A phenylalanine lies among leucines and isoleucines at the binding site of the EF hand family protein from Trichomonas vaginalis, part of an oily surface bordered by charged side chains. This protein, or possibly one domain of it, was the target of a 79-residue minibinder. All structures and binding outcomes described here were predicted by computation, and none came from an assay.

Target sequence: MSEHRHRSRQTAASLGLSKDQYTEIEEAFNIFDADQSGSIDEKELQTAFRAMGFTVSEKEIEEIMRNYDTKGKHALDKKDFFTVCSNLVAKRDPLKHIKRLFLLFSQDHEYIKIKDLRRIAKELGEEMTEAELQEMIDRFDTDKDGMISEAEFISIMDPAKKYGK

Starting binder sequence: MDRALKRLLFLLAKFVLSKAERRLARSPESKDERRRIVRFFRSRPSFFARRADRSGDDDDEDEFAFELAQFLQNLAAFL

Predicted starting complex, target first:
Amino acid sequence: MSEHRHRSRQTAASLGLSKDQYTEIEEAFNIFDADQSGSIDEKELQTAFRAMGFTVSEKEIEEIMRNYDTKGKHALDKKDFFTVCSNLVAKRDPLKHIKRLFLLFSQDHEYIKIKDLRRIAKELGEEMTEAELQEMIDRFDTDKDGMISEAEFISIMDPAKKYGK
Amino acid sequence: MDRALKRLLFLLAKFVLSKAERRLARSPESKDERRRIVRFFRSRPSFFARRADRSGDDDDEDEFAFELAQFLQNLAAFL
Repeated sequence: MSEHRHRSRQTAASLGLSKDQYTEIEEAFNIFDADQSGSIDEKELQTAFRAMGFTVSEKEIEEIMRNYDTKGKHALDKKDFFTVCSNLVAKRDPLKHIKRLFLLFSQDHEYIKIKDLRRIAKELGEEMTEAELQEMIDRFDTDKDGMISEAEFISIMDPAKKYGK
Repeated sequence: MDRALKRLLFLLAKFVLSKAERRLARSPESKDERRRIVRFFRSRPSFFARRADRSGDDDDEDEFAFELAQFLQNLAAFL
């Protein structure tokens, strides 16, 4: 406890992480370090990884523990958790997930239409006028067909512009 | 423009979160595990209330959209 400043400081840049990714990993560590011991138990790692959307098998968790459990405690400290998660973040396929979202919103069709937004709003109990719904469609409907294409949706979901620029 | 983007992203985020929580309610995880997963999901949208009214700093707008897009992608991976 007294020596947390003794360890080398990890930064988002040193781990190849964006600020948002770093914050995500920190939040996960804090939530899944249930007893606030400064480490996450091996048994809780699977839950933490699932919450973060990582696909990690039980065999892969065993391999991670062999490589990183420096003291045989069956747990990862914060530094090792960040290192492991940074490697898993690097394997994410953001475009795959954006496309899955598109299909979810479009109900497996080629376009998101105003009826899809209306249905989503109604299901959530959100009161949105037709003008508000139309404004959302019109803002992103670059070819004036009254709908949002997958390409337009990818542009919406890729604010860092990694996939369409 | 930014208003339409913000409104769309908030609507979609609420929808995907609703779907994730419904799926989690039927999953085999223990009640304590489910509670922590929900807490993790909800730990990100705290910026909804704070950032919705920020003035037009380009970095703030990009950071908001990026954080929300990441949140949606992570929930899509969970589903």

That phenylalanine, the target's Phe105, met Leu12, Phe15 and Val16 on the binder's first helix. The second helix covered the target's Ile31, Phe32 and Ala51, and the third ran past its Ile98 and Met157. Each design was made by editing the best design so far, initially the starting binder.

## Design 1: Asn74Ala

Asn74, on the binder's third helix, hydrogen-bonded to the target's Glu24 and Arg92. The predicted effect of Asn74Ala on binding was neutral. Alanine gave up those bonds and only grazed the target's Met52 and Gly53. The amide had probably gained little by exchanging water for protein partners.

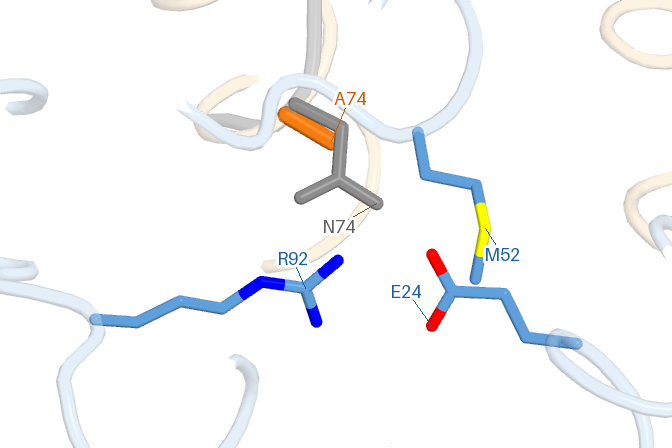
Asn74Ala near the target's Glu24, Met52 and Arg92, with the old side chain gray, the new one orange and target residues blue. Throughout, dashed lines are the polar contacts of just the one model drawn; some don't hold up in repeat predictions, and the text doesn't count them.

## Design 2: Phe15Tyr+Glu67Tyr

The binder's Phe15 rested against the target's Leu104, Phe105 and Ile120, while Glu67, on the third helix, lay near the like-charged target residue Asp20. Predicted binding after Phe15Tyr+Glu67Tyr remained comparable. Tyr15 kept the ring's contacts and hydrogen-bonded to the target's Arg119, and Tyr67 leaned on Asp20. Both changes looked chemically helpful, yet together they brought no clear gain.

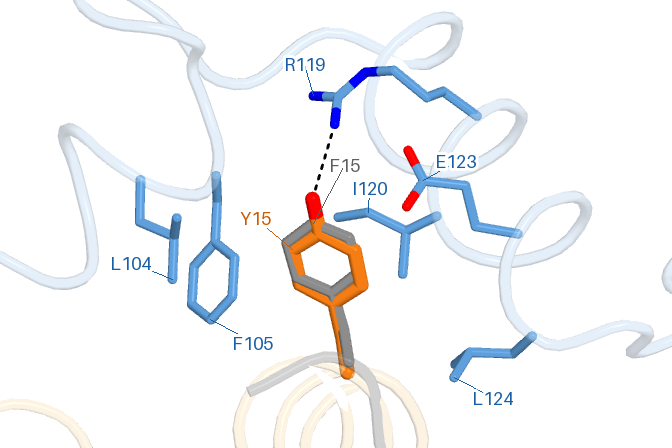
Phe15Tyr among the target's Leu104, Phe105, Arg119 and Ile120.

## Design 3: Phe15Tyr

Phe15Tyr alone added a hydroxyl to the ring lying on the target's Leu104, Phe105 and Ile120. Benchmarked against the best design so far, the variant ranked equally for predicted binding. The hydrogen bond to the target's Arg119 formed again, but the unchanged hydrophobic packing seemed to matter more.

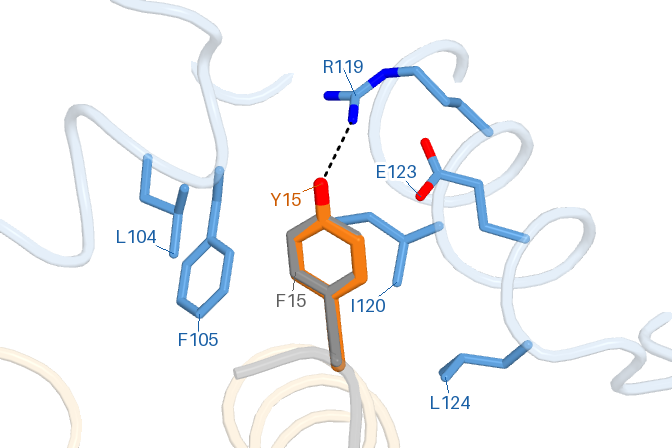
Phe15Tyr alone, beside the target's Phe105, Arg119 and Ile120.

## Design 4: Ser18Met

Ser18, on the binder's first helix, scarcely reached the target's Leu124. The effect of Ser18Met on computed binding was neutral. Methionine lay across the target's Glu123 and Leu124, perhaps too near the edge of the oily surface to bury much of it.

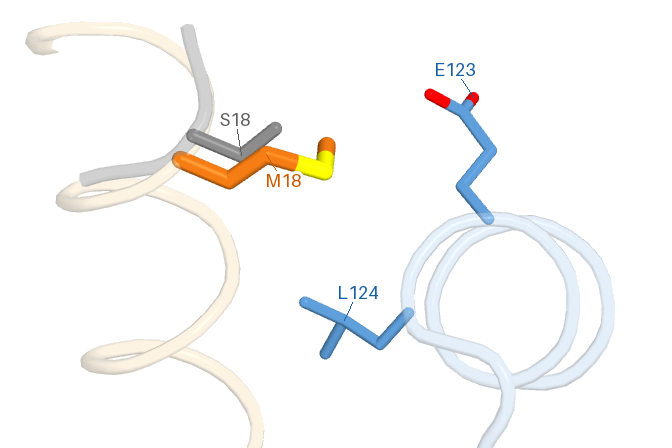
Ser18Met beside the target's Glu123 and Leu124.

## Design 5: Leu8Ile+Phe15Met

On the first helix, Leu8 nestled against the target's Leu117, Met136 and Phe140, and Phe15 against its Leu104, Phe105 and Ile120. Predicted binding after Leu8Ile+Phe15Met deteriorated. Ile8 exchanged Leu117 for the target's Ile156, Met15 kept the ring's partners, and the binder's Lys19 and Arg22 lost their salt bridges to the target's Glu123. Either branching near the backbone or losing a rigid ring could have unsettled the helix, although both new residues were hydrophobic.

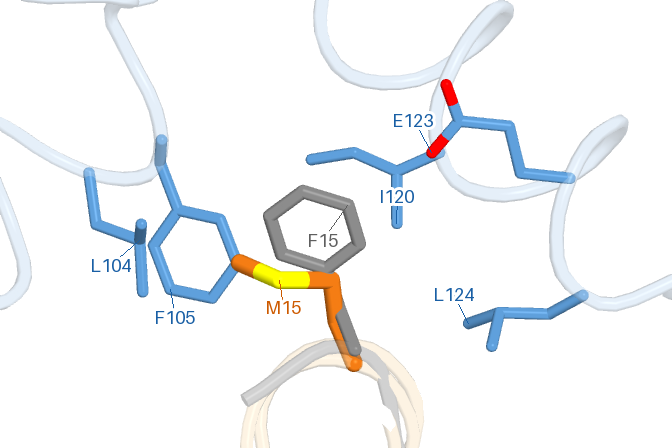
Phe15Met among the target's Leu104, Phe105, Ile120 and Glu123.

## Design 6: Glu67Tyr

Glu67Tyr alone removed the binder's negative charge near the target's Asp20. Against the best design so far, the variant ranked equally for predicted binding. Tyrosine again settled against Asp20, so the original repulsion had presumably been mild, perhaps screened by water.

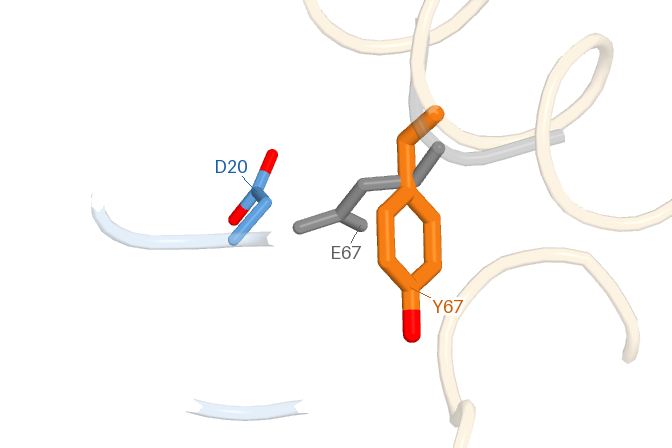
Glu67Tyr beside the target's Asp20.

## Design 7: Arg7Lys+Ser18Met

Arg7, on the first helix, formed salt bridges with the target's Glu132 and Glu135, while Ser18 brushed its Leu124. The predicted effect of Arg7Lys+Ser18Met was neutral. Lysine kept the bridge to Glu135 and touched the target's Met136, and Met18 packed as in design 4. The bridge to Glu132 appeared dispensable.

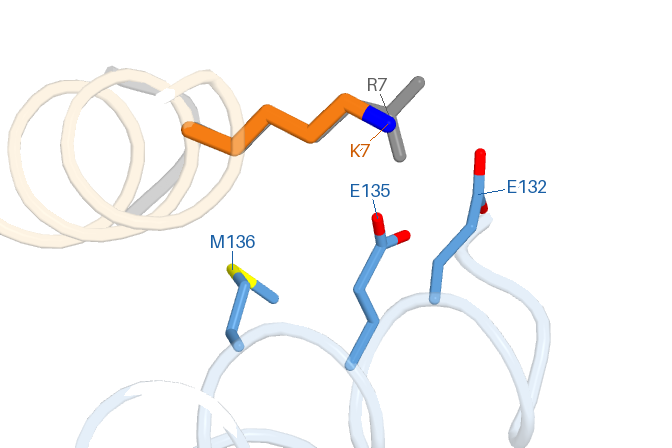
Arg7Lys near the target's Glu132, Glu135 and Met136.

## Design 8: Leu11Ile+Lys14Arg

Further along that helix, Leu11 contacted the target's Ile120, Ala121 and Met128, and Lys14 lay over its Leu124 and paired with its Glu126. Modelled binding after Leu11Ile+Lys14Arg remained comparable. Ile11 made only glancing contacts, while Arg14 kept the salt bridge and also packed against Glu126. Either the looser fit cost little or other contacts offset it.

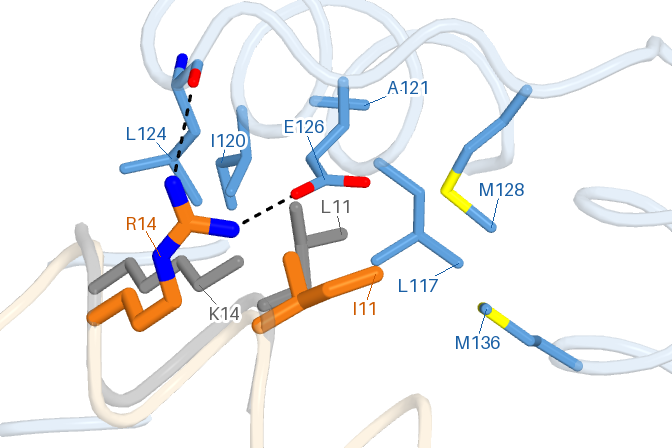
Leu11Ile+Lys14Arg near the target's Ile120, Leu124, Glu126 and Met128.

## Design 9: Lys14Asn

Lys14Asn shortened and neutralized the binder side chain that touched the target's Leu124 and bridged to its Glu126. Beside the best design so far, the variant ranked equally for predicted binding. Asparagine still met Leu124 but lost the bridge, suggesting that this charge pair contributed little.

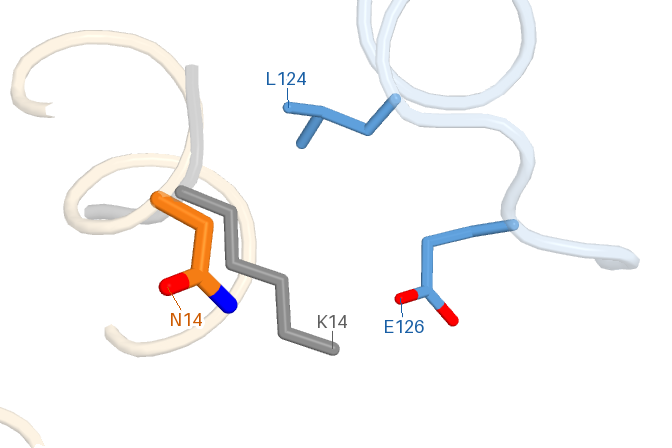
Lys14Asn beside the target's Leu124 and Glu126.

## Design 10: Ala69Arg

Ala69, on the third helix, sat against the target's Met157 and Pro159. The predicted effect of Ala69Arg on binding was favorable, and this became the best design so far. Arginine kept those contacts and hydrogen-bonded to the backbone of the target's Ile156. Nearby, the binder's Leu72 reached the target's Leu101, and its Leu79 formed a backbone hydrogen bond with the target's Arg100. A slender, flexible side chain with a polar tip plausibly suited this spot, where a target helix ends, and helped seat the binder's helix.

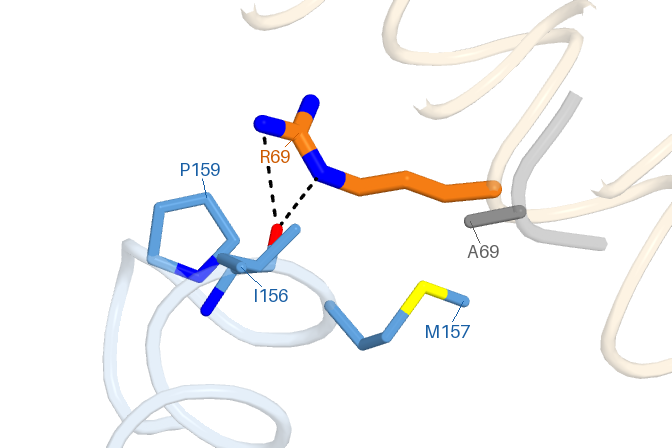
Ala69Arg against the target's Ile156, Met157 and Pro159.

## Design 11: Arg36Ser+Phe41Tyr

On the second helix, Arg36 lay along the target's Ile31 and Phe32 and bridged to its Glu44, while Phe41 touched its Ala51. Predicted binding after Arg36Ser+Phe41Tyr deteriorated. Ser36 reached only Phe32, whereas Tyr41 still touched Ala51. Losing arginine's long side chain was the likelier cause, although the new hydroxyl at position 41 could not be excluded.

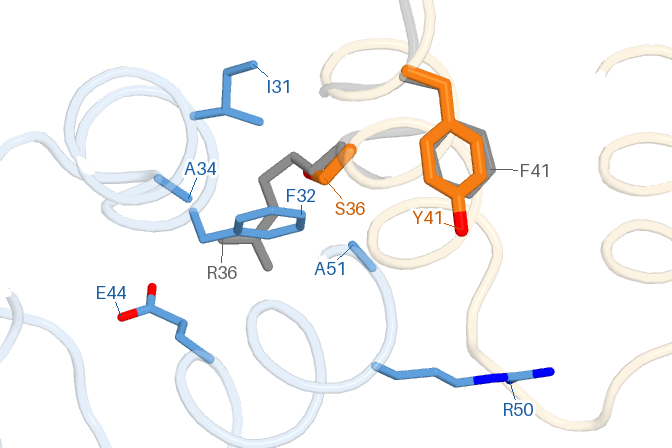
Arg36Ser+Phe41Tyr near the target's Ile31, Phe32, Glu44 and Ala51.

## Design 12: Ser27Glu+Arg69Tyr

Ser27, in a binder loop, skimmed the target's Arg50, and Arg69 engaged its Ile156, Met157 and Pro159. Benchmarked against the best design so far, Ser27Glu+Arg69Tyr ranked lower for predicted binding. Glu27 gained a salt bridge to Arg50, and Tyr69 preserved arginine's contacts, including the backbone hydrogen bond. The binder's Arg36 lost its bridge to the target's Glu44, and its Leu72 left the target's Leu101. The contacts did not clearly explain the decline or implicate either edit.

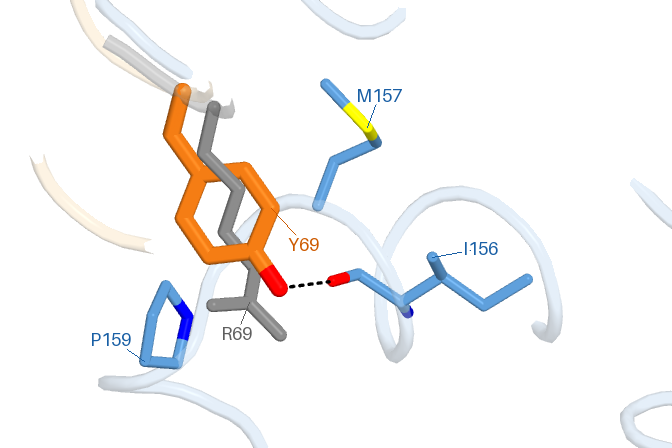
Arg69Tyr against the target's Ile156, Met157 and Pro159.

## Design 13: Arg7Val+Phe15Trp

The binder's Arg7 now paired with the target's Glu135 and touched its Met136, while Phe15 still lay on its Leu104, Phe105 and Ile120. The effect of Arg7Val+Phe15Trp on computed binding was neutral. Valine lost the salt bridge and made little contact. Tryptophan kept the ring's partners, spread to the target's Leu124 and hydrogen-bonded to its Glu123. The site evidently had room for a larger ring, though a gain there might have masked a loss at position 7.

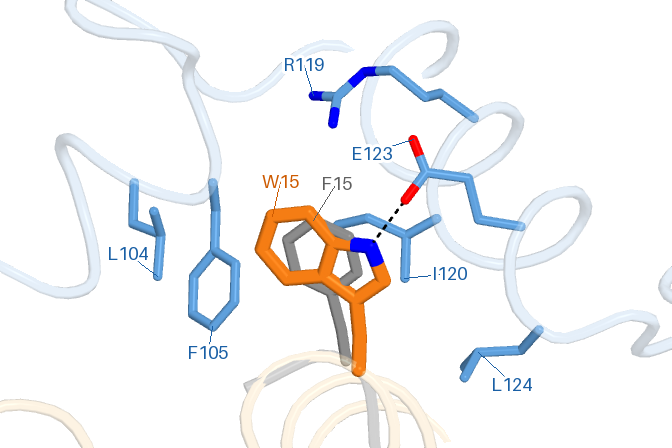
Phe15Trp among the target's Leu104, Phe105, Ile120, Glu123 and Leu124.

## Design 14: Phe47Tyr

Phe47, in a binder loop, had no persistent contact with the target. Predicted binding after Phe47Tyr remained comparable. Tyrosine also stayed clear, presumably leaving its hydroxyl nothing to bind. Elsewhere, the binder's Arg36 traded the target's Glu44 for its Ala34 and the backbone of its Ile31, at no apparent cost.

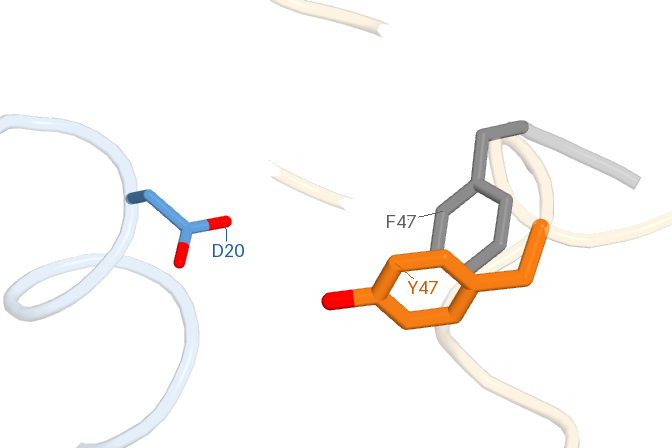
Phe47Tyr and the target's Asp20, with the old binder laid onto the new pose.

## Design 15: Gln70Glu

Gln70, on the third helix, rested against the target's Asp20. Against the best design so far, the Gln70Glu variant ranked equally for predicted binding. Glutamate placed a like charge near Asp20, and the lack of a penalty suggested, as in design 6, that repulsion there was weak.

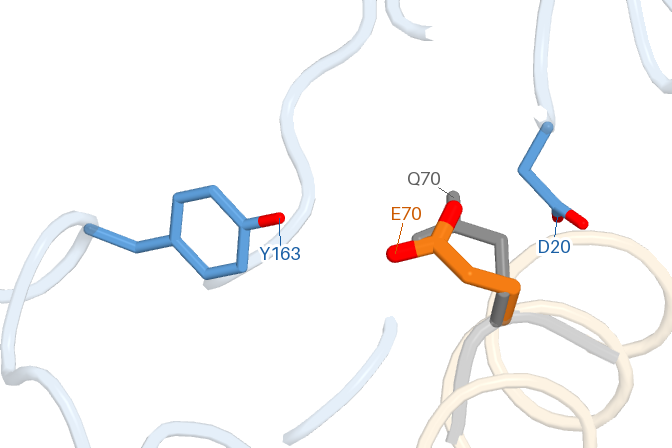
Gln70Glu near the target's Asp20 and Tyr163.

## Design 16: Met1Ser+Gln73Ile

Met1, at the binder's tip, made no lasting target contact, and Gln73, on the third helix, touched the target's Ile98. The predicted effect of Met1Ser+Gln73Ile was favorable, making this the best design so far, with Arg69 retained. Ser1 formed a backbone hydrogen bond with the target's Arg139, and Ile73 fitted among its Pro94, Ile98 and Met157. Replacing an amide with a hydrocarbon suited those nonpolar neighbors, but neither edit was tried alone, so the credit could not be assigned.

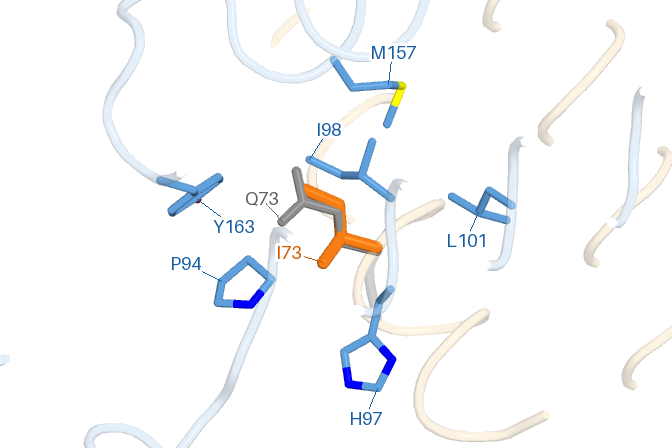
Gln73Ile among the target's Pro94, Ile98 and Met157.

## Design 17: Ser1Met+Arg69Trp

The binder's Ser1 was hydrogen-bonded to the target's Arg139, and Arg69 to the backbone of its Ile156, alongside Met157 and Pro159. Predicted binding after Ser1Met+Arg69Trp deteriorated sharply. Met1 lost hold of the target. Trp69 bonded to the backbone of Met157 instead and reached the target's Tyr163, while the binder's Ile73 lost contact with Met157. The bulky ring may have disturbed neighboring packing, although the edit at position 1 could also have contributed.

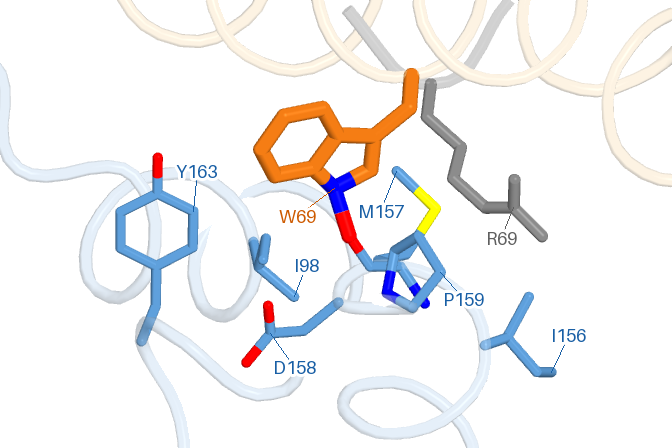
Arg69Trp near the target's Ile156, Met157, Pro159 and Tyr163.

## Design 18: Phe47Tyr

Phe47Tyr was repeated on the binder carrying Ser1, Arg69 and Ile73, where the loop phenylalanine still had no stable target partner. Benchmarked against the best design so far, the variant ranked equally for predicted binding. Tyrosine found no partner either, consistent with a position outside the interface.

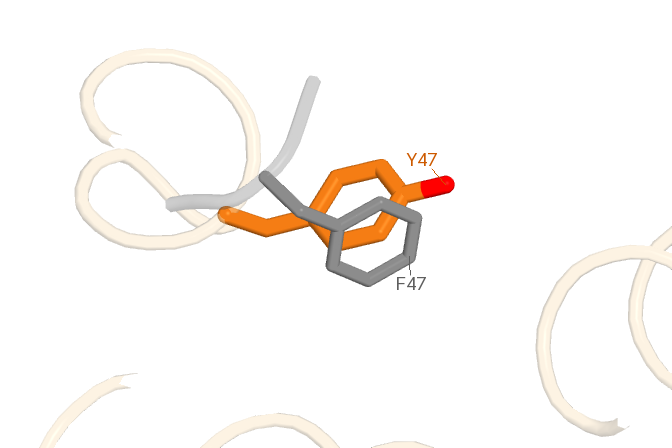
Phe47Tyr, with no target residue close enough to be drawn.

## What the predictions favored

The best design overall was design 16, carrying Met1Ser+Ala69Arg+Gln73Ile. It was predicted to bind better than the starting binder, and its interface was modelled with confidence.

Final binder sequence: SDRALKRLLFLLAKFVLSKAERRLARSPESKDERRRIVRFFRSRPSFFARRADRSGDDDDEDEFAFELRQFLINLAAFL

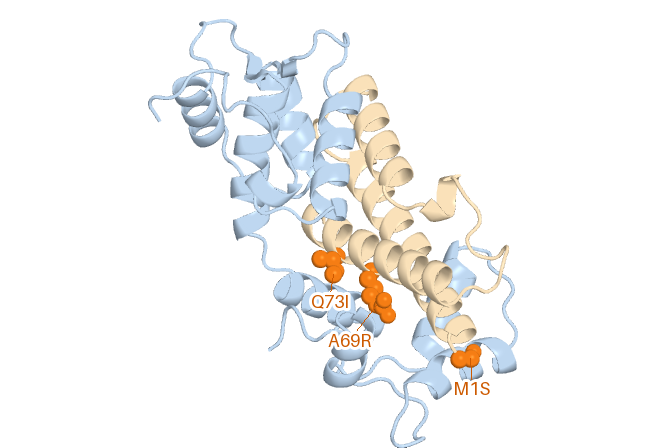
The final complex, with the target pale blue, the binder pale orange and side chains that differ from the start as orange spheres.

The predictions favored hydrophobic packing along all three binder helices. On the first, Leu5, Leu8, Leu11, Leu12, Phe15 and Val16 covered the target surface around Phe105, Ile120 and Phe140. Position 15 accepted phenylalanine, tyrosine or tryptophan, whereas methionine there, together with isoleucine at 8, fared worse. On the second helix, Ile37 and Phe40, never edited, covered the target's Phe32 and Ala51, and the long Arg36 appeared worth keeping.

On the third helix, the predictions favored arginine at 69, reaching the backbone of the target's Ile156, the only gain traced to a single edit. They also favored the pairing of hydrophobic Ile73, against the target's Pro94, Ile98 and Met157, with serine at position 1.

Aromatic rings at 69 and a short residue at 36 looked best avoided, though each was seen only alongside another edit. Adjusting charge at binder positions 7, 14, 67 and 70, or hydrogen bonding at 15 and 74, made little difference to predicted binding.